Side-chain replacements in a nanobody designed against TsaE

The target is the tRNA threonylcarbamoyladenosine biosynthesis protein TsaE from Pseudomonadota.

Target sequence: MLTIGSTDAMQRLGQRLADAARPGDTIALSGDLGAGKSTLARMILNALGFAGEVPSPTFALILPYDPPEVRIPVIHADFYRLDGAMELEELGLDAGDPALLIAEWPERVGGLAGPDTLELRITGSDASERRIDAQPGHNWQARWQQIAGELS

Starting nanobody, numbered sequentially rather than by an antibody scheme: AVQLQASGGGFVQPGGSLRLSCAASGFTSSNYITGWFRQAPGKEREFVSYITSRRNITYYEDSVKGRFTISRDNSKNTVYLQMNSLRAEDTATYYCAAMEVGSGDLDEFAYWGQGTQVTVSS

Backbone model:
Amino acid sequence: MLTIGSTDAMQRLGQRLADAARPGDTIALSGDLGAGKSTLARMILNALGFAGEVPSPTFALILPYDPPEVRIPVIHADFYRLDGAMELEELGLDAGDPALLIAEWPERVGGLAGPDTLELRITGSDASERRIDAQPGHNWQARWQQIAGELS
Amino acid sequence: AVQLQASGGGFVQPGGSLRLSCAASGFTSSNYITGWFRQAPGKEREFVSYITSRRNITYYEDSVKGRFTISRDNSKNTVYLQMNSLRAEDTATYYCAAMEVGSGDLDEFAYWGQGTQVTVSS
Repeated sequence: MLTIGSTDAMQRLGQRLADAARPGDTIALSGDLGAGKSTLARMILNALGFAGEVPSPTFALILPYDPPEVRIPVIHADFYRLDGAMELEELGLDAGDPALLIAEWPERVGGLAGPDTLELRITGSDASERRIDAQPGHNWQARWQQIAGELS
Repeated sequence: AVQLQASGGGFVQPGGSLRLSCAASGFTSSNYITGWFRQAPGKEREFVSYITSRRNITYYEDSVKGRFTISRDNSKNTVYLQMNSLRAEDTATYYCAAMEVGSGDLDEFAYWGQGTQVTVSS
């Protein structure tokens, strides 16, 4: 568990995640509405170089971003409107894609778990504090341990 | 400015098929989304489907999934909606719309074409 006490600390988390991410990885962000999933997703994209407005989609939007607007290919997906019946493959987002997948509401689709997936659950009860519970896949374990150590 | 022209509507019996076309021009970005919406008389406009310009990622509203297929022809800058197994409740004016990623108009399709009428009746 990692405690994030400020917007600046969340931004540092976003930067460290962007620095550690590799093409083909998944960062899965879960938590209630208002927990900070979209904020962290935006901070990761900004840290990868994206300067434009990052959508907070109403339509279960799946948006690709490519170099040079970001350093590595990214797919940002918000699965809020899905009901859990679909698999990632049915959306064209199967394993082996060379893009970093940043997924909000990962529980609404199957197939996200795996060795290249970092799962982050964001919870928070007051205005400035968030708690991050991580489940790193095998290939994320060392990277996450270093990120969490540097931020704690 | 982005300009969109929808066509291909018509009259069809239940169980029939139609193919709608949306010709597009004027995008300033290679990263955009084209979608279909529909509006029946006296009802609110509703989302039908979209396709992304990159990777051809598609998404469908539940009531049309499995019956409608959205696709792109890059050589003609045209998006198609193949509508199969049509039902009376599919009767509506169909609109194509677009959004450019990274613009200031987030979460909304900012560009809209003229509608094309689809009527499903025996």

All structures and changes in binding described here are computed predictions, and none has been measured.

The first step combines R54Y in the binder's CDR2 with G102Y in CDR3, and predicted affinity decreases. Beforehand, R54 rests on target P64 and forms a salt bridge with E69, while G102 grazes target F50, G52 and E53. The variant cannot be placed reliably, so the cause is unclear, and the starting sequence remains the working design.

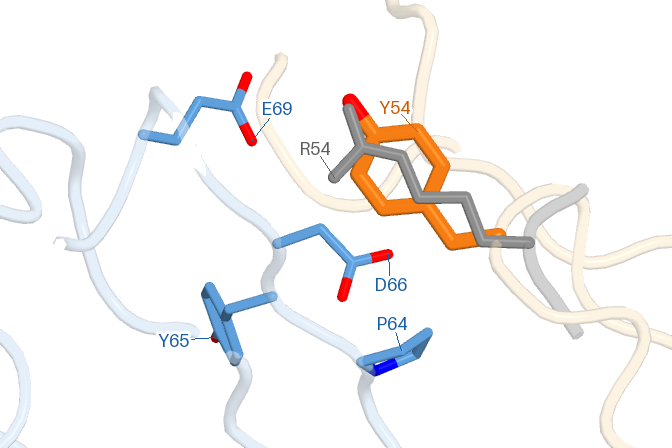
R54Y beside target P64, Y65, D66 and E69, with the old side chain gray, the new one orange and target residues blue. These views use one predicted model apiece and draw its polar contacts as dashes; some don't hold up in repeat predictions, and the text doesn't count them.

Next, T52I/D107K is computed to be unfavorable and is dropped. Binder T52 lies against target P64, and binder D107 touches target S56 and hydrogen bonds to its backbone. A lysine might not preserve that bond, but the variant gives no dependable structure in which to check.

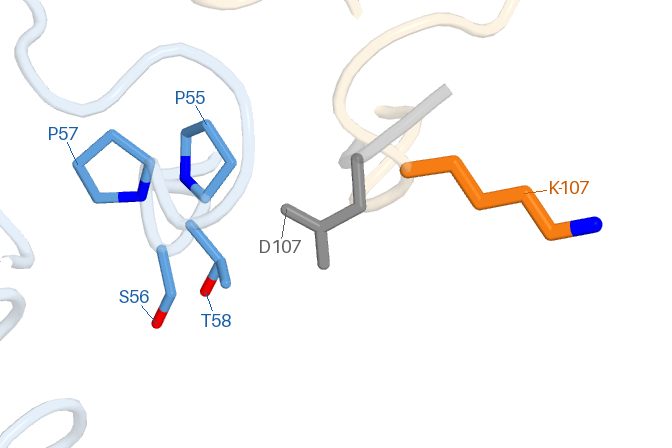
D107K near target P55, S56, P57 and T58.

With I33E/I57L, the nanobody is predicted to bind far worse. In the working design, I33 of CDR1 contacts target L61 and L63, and I57 of CDR2 contacts target I62 and P64. Placing a carboxylate against leucines is plausibly costly, although the new binding mode is uncertain and the replacements are not separated. Neither is kept.

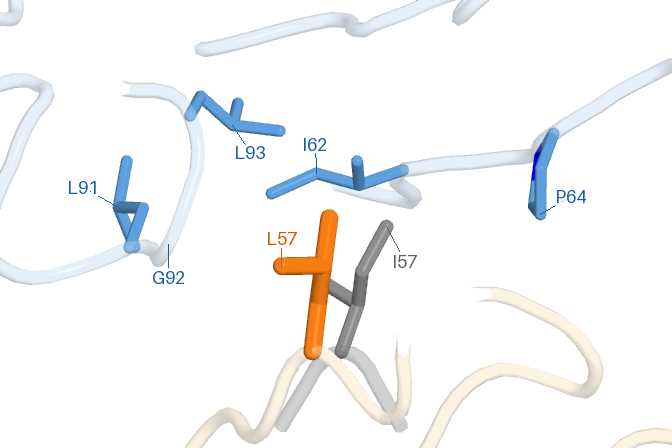
I57L, with the variant laid onto the earlier design's pose, among target I62, P64, L91, G92 and L93.

R54I, made alone, brings a predicted gain and enters the working design. The salt bridge to target E69 disappears, and the isoleucine packs against target P64 and D66. Elsewhere, binder N31 gains a hydrogen bond to target E69, and binder Y59 leaves target L82. A compact nonpolar side chain seems to suit this spot, perhaps because E69 can find another partner.

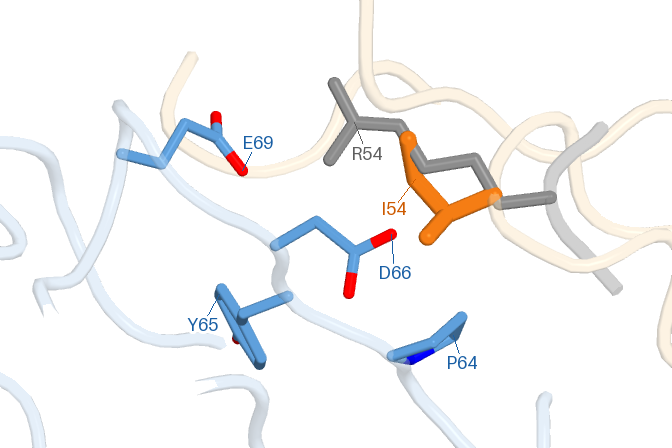
R54I beside target P64, Y65, D66 and E69.

The following step, N31K/G102V, gives a large predicted loss and is discarded. Binder N31 hydrogen bonds to target E69 and the backbone of P64, while binder G102 only brushes target F50, G52 and E53. Lysine may be too long to reproduce the asparagine's bonds, or valine may crowd the target; without a trustworthy pose, both remain conjecture.

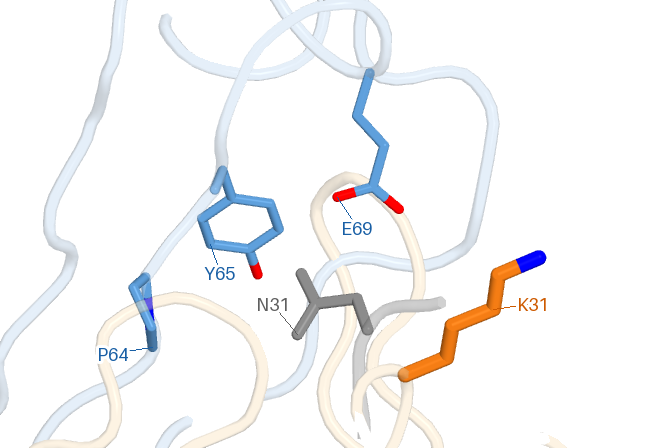
N31K, with the variant superposed on the earlier design's pose, near target P64, Y65 and E69.

I54R/I57L is predicted to be deleterious, so both isoleucines stay. The restored arginine touches target P64 and forms salt bridges with D66 and E69, and binder K65 pairs with target E90. The leucine keeps target I62 but loses P64. The added charge pairs evidently do not ensure improvement, and close nonpolar fit may matter more here.

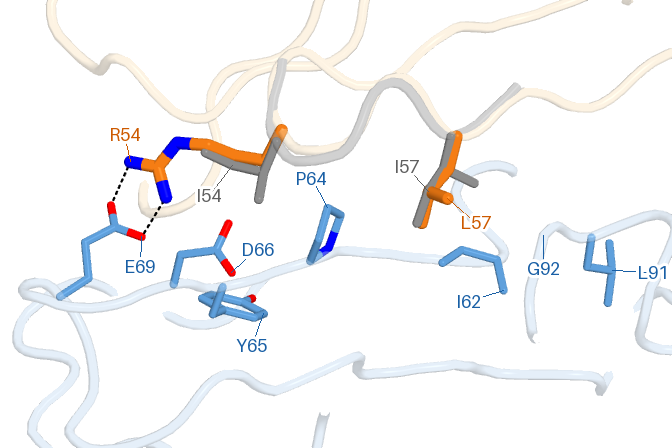
I54R/I57L among target I62, P64, Y65, D66, E69, L91 and G92.

For R55T/G104A, predicted affinity decreases sharply, and the working design stands. R55 in the binder's CDR2 forms a salt bridge with target D66, which a short, neutral threonine cannot supply, whereas G104 in CDR3 scarcely reaches target E53. Loss of the bridge is one possible cause, but the variant's position on the target is unresolved.

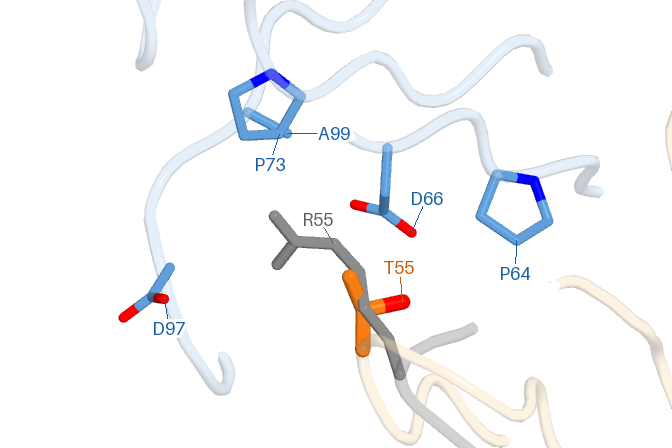
R55T near target P64, D66, P73, D97 and A99.

Within CDR2, I57F/Y59V is computed to be strongly unfavorable and is set aside. Before the change, binder I57 contacts target I62 and P64, and binder Y59 contacts target L61 and L91. Valine may fall short of those leucines, though no reliable complex emerges to show what either new residue does.

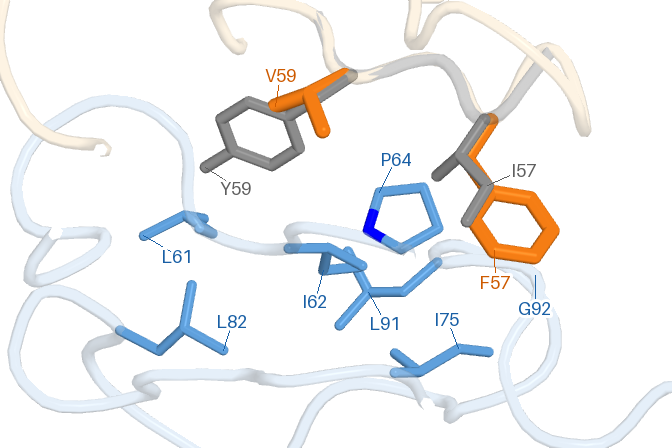
I57F/Y59V, with the variant laid onto the earlier design's pose, among target L61, I62, P64, I75, L82, L91 and G92.

T34I/I57F is predicted to be beneficial, and both replacements are carried forward. The phenylalanine retains target I62 and P64 and extends to I75, G92 and L93, covering more of a largely hydrophobic patch. Binder residue 34, in CDR1, has no persistent target contact before or after. Binder Y50 also gains packing against target F59, while binder Y59 loses target L91. The contacts point to the ring as the source of the gain, and hence to Y59V as the liability in the preceding step, but an indirect contribution from T34I cannot be excluded.

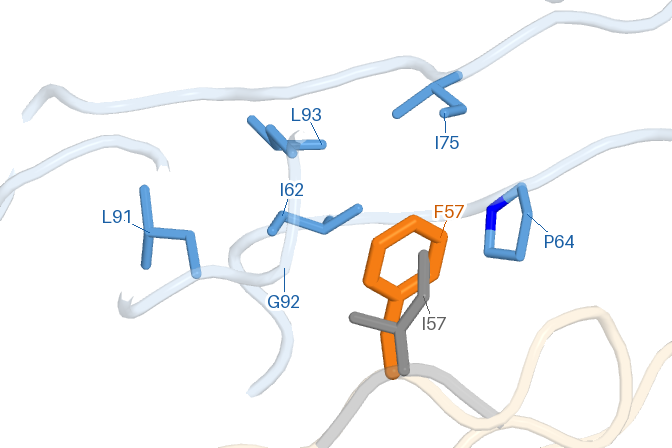
I57F among target I62, P64, I75, L91, G92 and L93.

With M99F/A110P in CDR3, predicted affinity increases, and the pair joins the working design. M99 has no lasting contact with the target, whereas F99 lies against target P55, a common pairing of aromatic and proline rings. Binder residue 110 makes no steady contact in either form, although proline could stiffen the loop. Binder Y50 meanwhile shifts its hydrogen bond from the backbone of target L61 to that of A60 and leaves target F59. The gain cannot be assigned to either replacement alone.

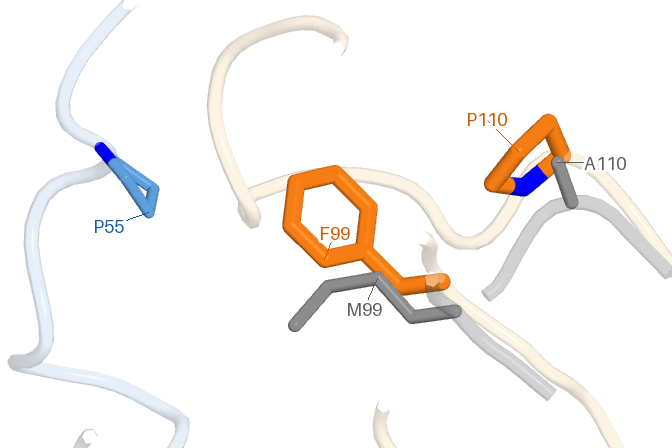
M99F/A110P with target P55.

The Y50V/F57L variant is predicted to bind much worse and is not retained. In CDR2, V50 still touches target A60 but has no hydroxyl to bond with its backbone, and L57 holds target I62 and P64 while giving up I75, G92 and L93. Binder R55 trades its salt bridge with target D97 for a backbone hydrogen bond, and binder D62 approaches the like-charged target E87. The smaller side chains probably leave the interface underfilled.

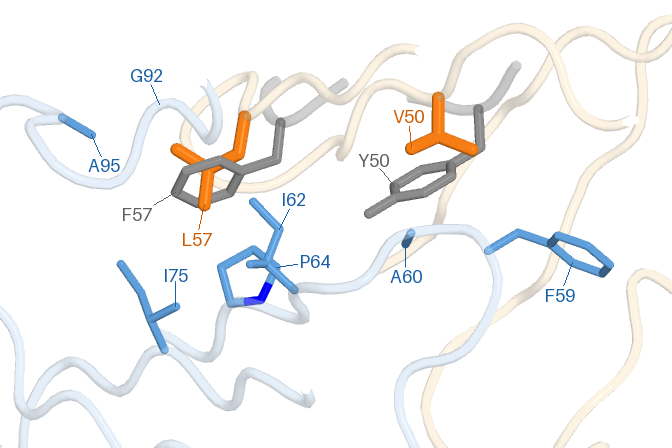
Y50V/F57L among target F59, A60, I62, P64, I75, G92 and A95.

Y50F/Y59K is predicted to be roughly neutral, leaving the working design unchanged. Binder F50 loses the hydrogen bond to target A60 but packs against target F59 and A60. At binder position 59, packing against target L61 gives way to a hydrogen bond with the backbone of target F59, a residue that binder F37 and F109 no longer contact. The hydroxyl at position 50 thus appears dispensable when the ring remains, unless the lysine compensates for it.

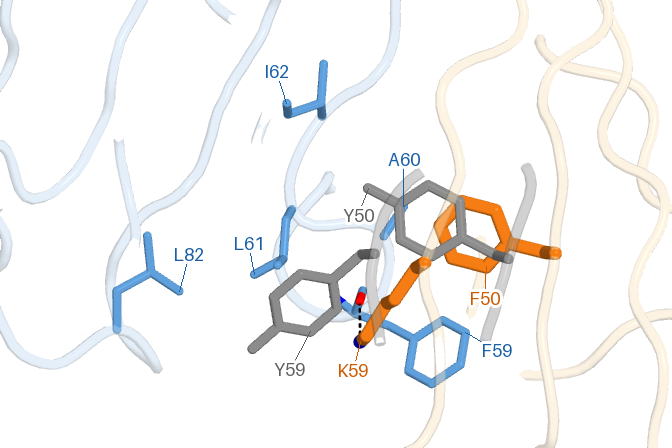
Y50F/Y59K beside target F59, A60, L61, I62 and L82.

The step S29D/I54R yields a predicted loss and is rejected. S29 in the binder's CDR1 only skims target E69, and aspartate puts a negative charge near that glutamate. R54 keeps the contacts with target P64 and D66 and bridges to E69, but binder F37 loses target F59 and binder V101 loses target P55. Repulsion may contribute, as may the reversal of the earlier R54I gain.

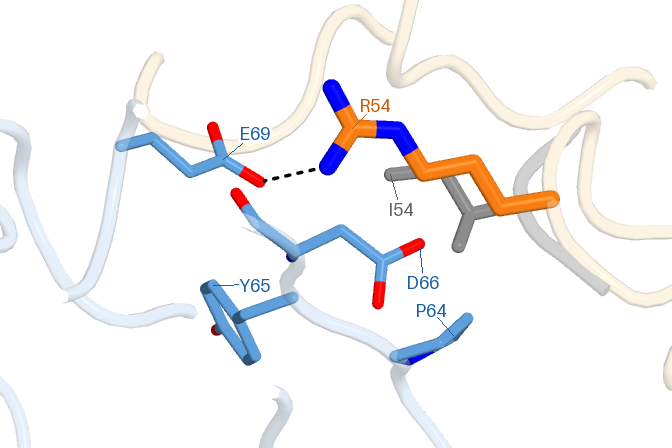
I54R beside target P64, Y65, D66 and E69.

On its own, Y50K is computed to be highly unfavorable, and the tyrosine stays. Binder Y50 rests on target A60 and bonds to its backbone, whereas the lysine finds no lasting partner and the nanobody sits differently on the target. A flexible, charged side chain seems unable to stand in for a ring against this nonpolar stretch.

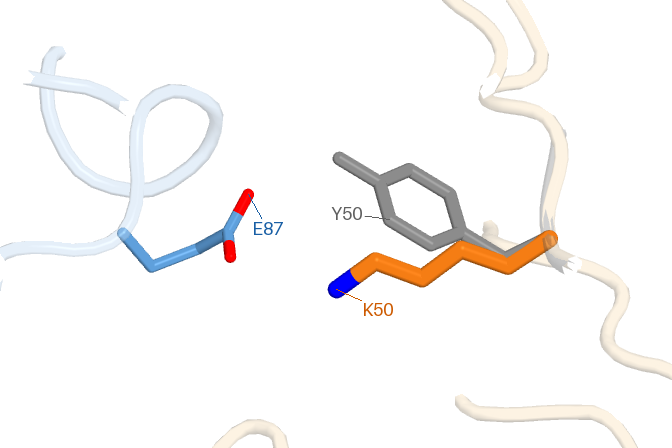
Y50K with target E87, the old binder laid onto the new pose.

N31H/I54D is predicted to be strongly deleterious and is not adopted. The histidine preserves the hydrogen bonds to target P64 and E69 and adds packing against Y65 and E69. The aspartate still touches target P64 but sits close to the acidic D66 and E69, and binder Y50 loses its bond to target A60. Charge repulsion at binder position 54 is a plausible explanation, although this step does not isolate it.

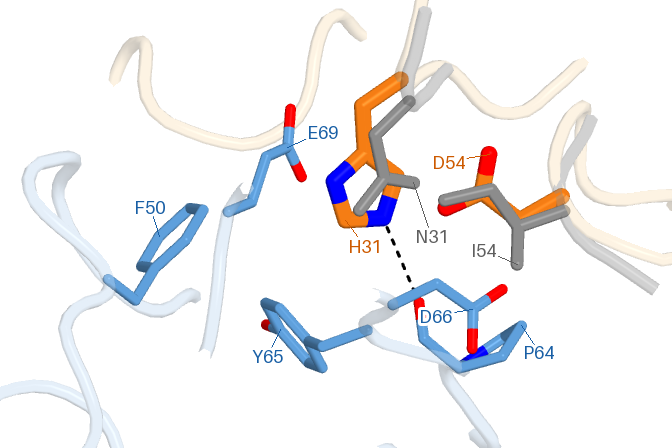
N31H/I54D among target F50, P64, Y65, D66 and E69.

After T52I/G102V, predicted affinity decreases steeply, and neither replacement is kept. Binder I52 adds target I62 to the threonine's contact with P64. Binder V102 packs against target F50 but lacks the main-chain hydrogen bond that the glycine makes with target E53. Binder N31 also loses its bond to target E69, and binder F57 leaves target L93. A branched side chain may keep the two backbones apart, though T52I could share the blame.

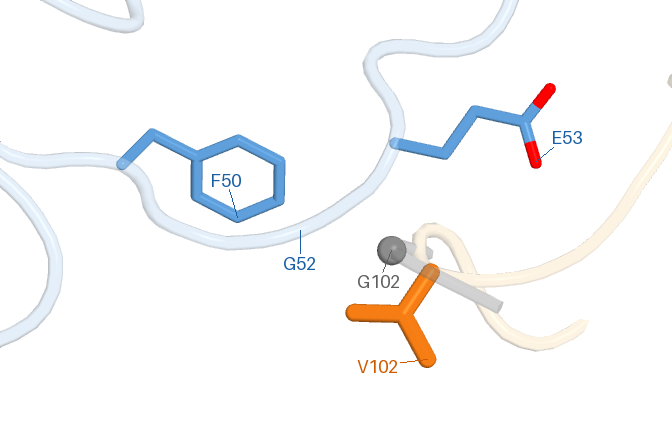
G102V beside target F50, G52 and E53.

V101L/D105S, in CDR3, is predicted to bind worse and is left out. V101 contacts target P55 and Y65, and the leucine keeps Y65 but exchanges P55 for L63. Binder D105 lightly touches target E53, P55 and S56, while the serine has no consistent partner. Binder Y50 moves its hydrogen bond from the backbone of target A60 to that of L61, and binder E108 gains one to the backbone of target T58. These mixed changes do not clearly account for the loss.

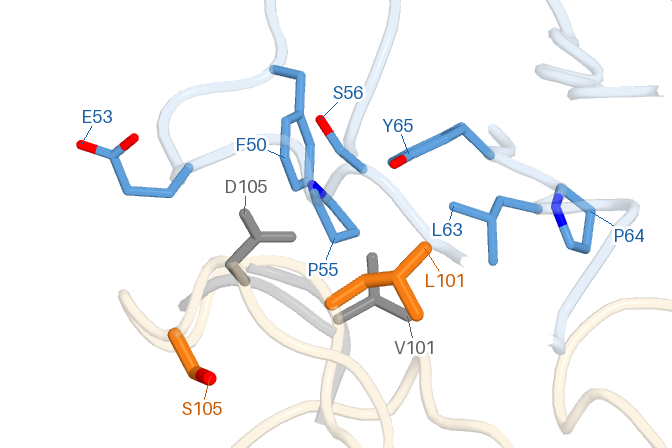
V101L/D105S among target F50, E53, P55, S56, L63, P64 and Y65.

The best design overall carries T34I/R54I/I57F/M99F/A110P. It is predicted to bind far better than the starting nanobody, and its interface is modelled with moderate confidence.

Final sequence: AVQLQASGGGFVQPGGSLRLSCAASGFTSSNYIIGWFRQAPGKEREFVSYITSIRNFTYYEDSVKGRFTISRDNSKNTVYLQMNSLRAEDTATYYCAAFEVGSGDLDEFPYWGQGTQVTVSS

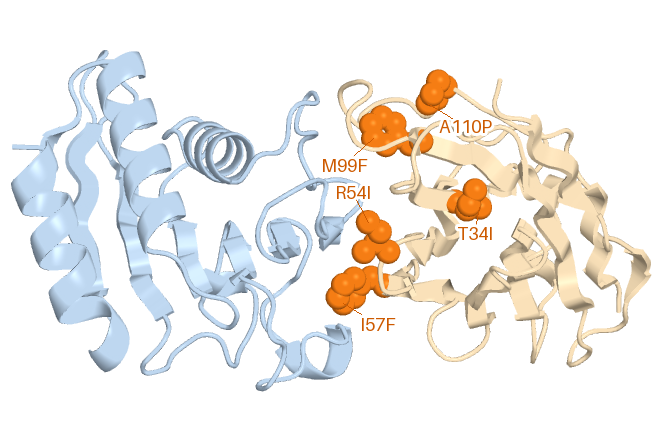
The whole final complex, with the target pale blue, the binder pale orange and the side chains that differ from the start as orange spheres.

The predictions favor a binder that covers the largely nonpolar target segment from F59 to P64, chiefly through CDR2. There they favor a ring at binder position 50, isoleucine over arginine at 54, and a phenylalanine at 57 that reaches target I75, G92 and L93. Binder F37, F47 and F109 gather around target F59, binder I33, Y59 and L106 cover the segment's leucines, and binder F99 and V101 meet target P55. The polar links run from binder N31 to target P64 and E69, from binder R55 to target D66 and D97, and from the backbone of binder G102 to that of target E53.

The predictions disfavor acidic side chains at binder positions 29 and 54, near the target's own acids, and at 33, against its leucines. They also count against lysine or valine at 50, leucine at 57, valine at 59, isoleucine at 52, loss of the arginine at 55, and added bulk at 102. Only R54I and Y50K are tested singly, so the other preferences rest on paired replacements and are less certain.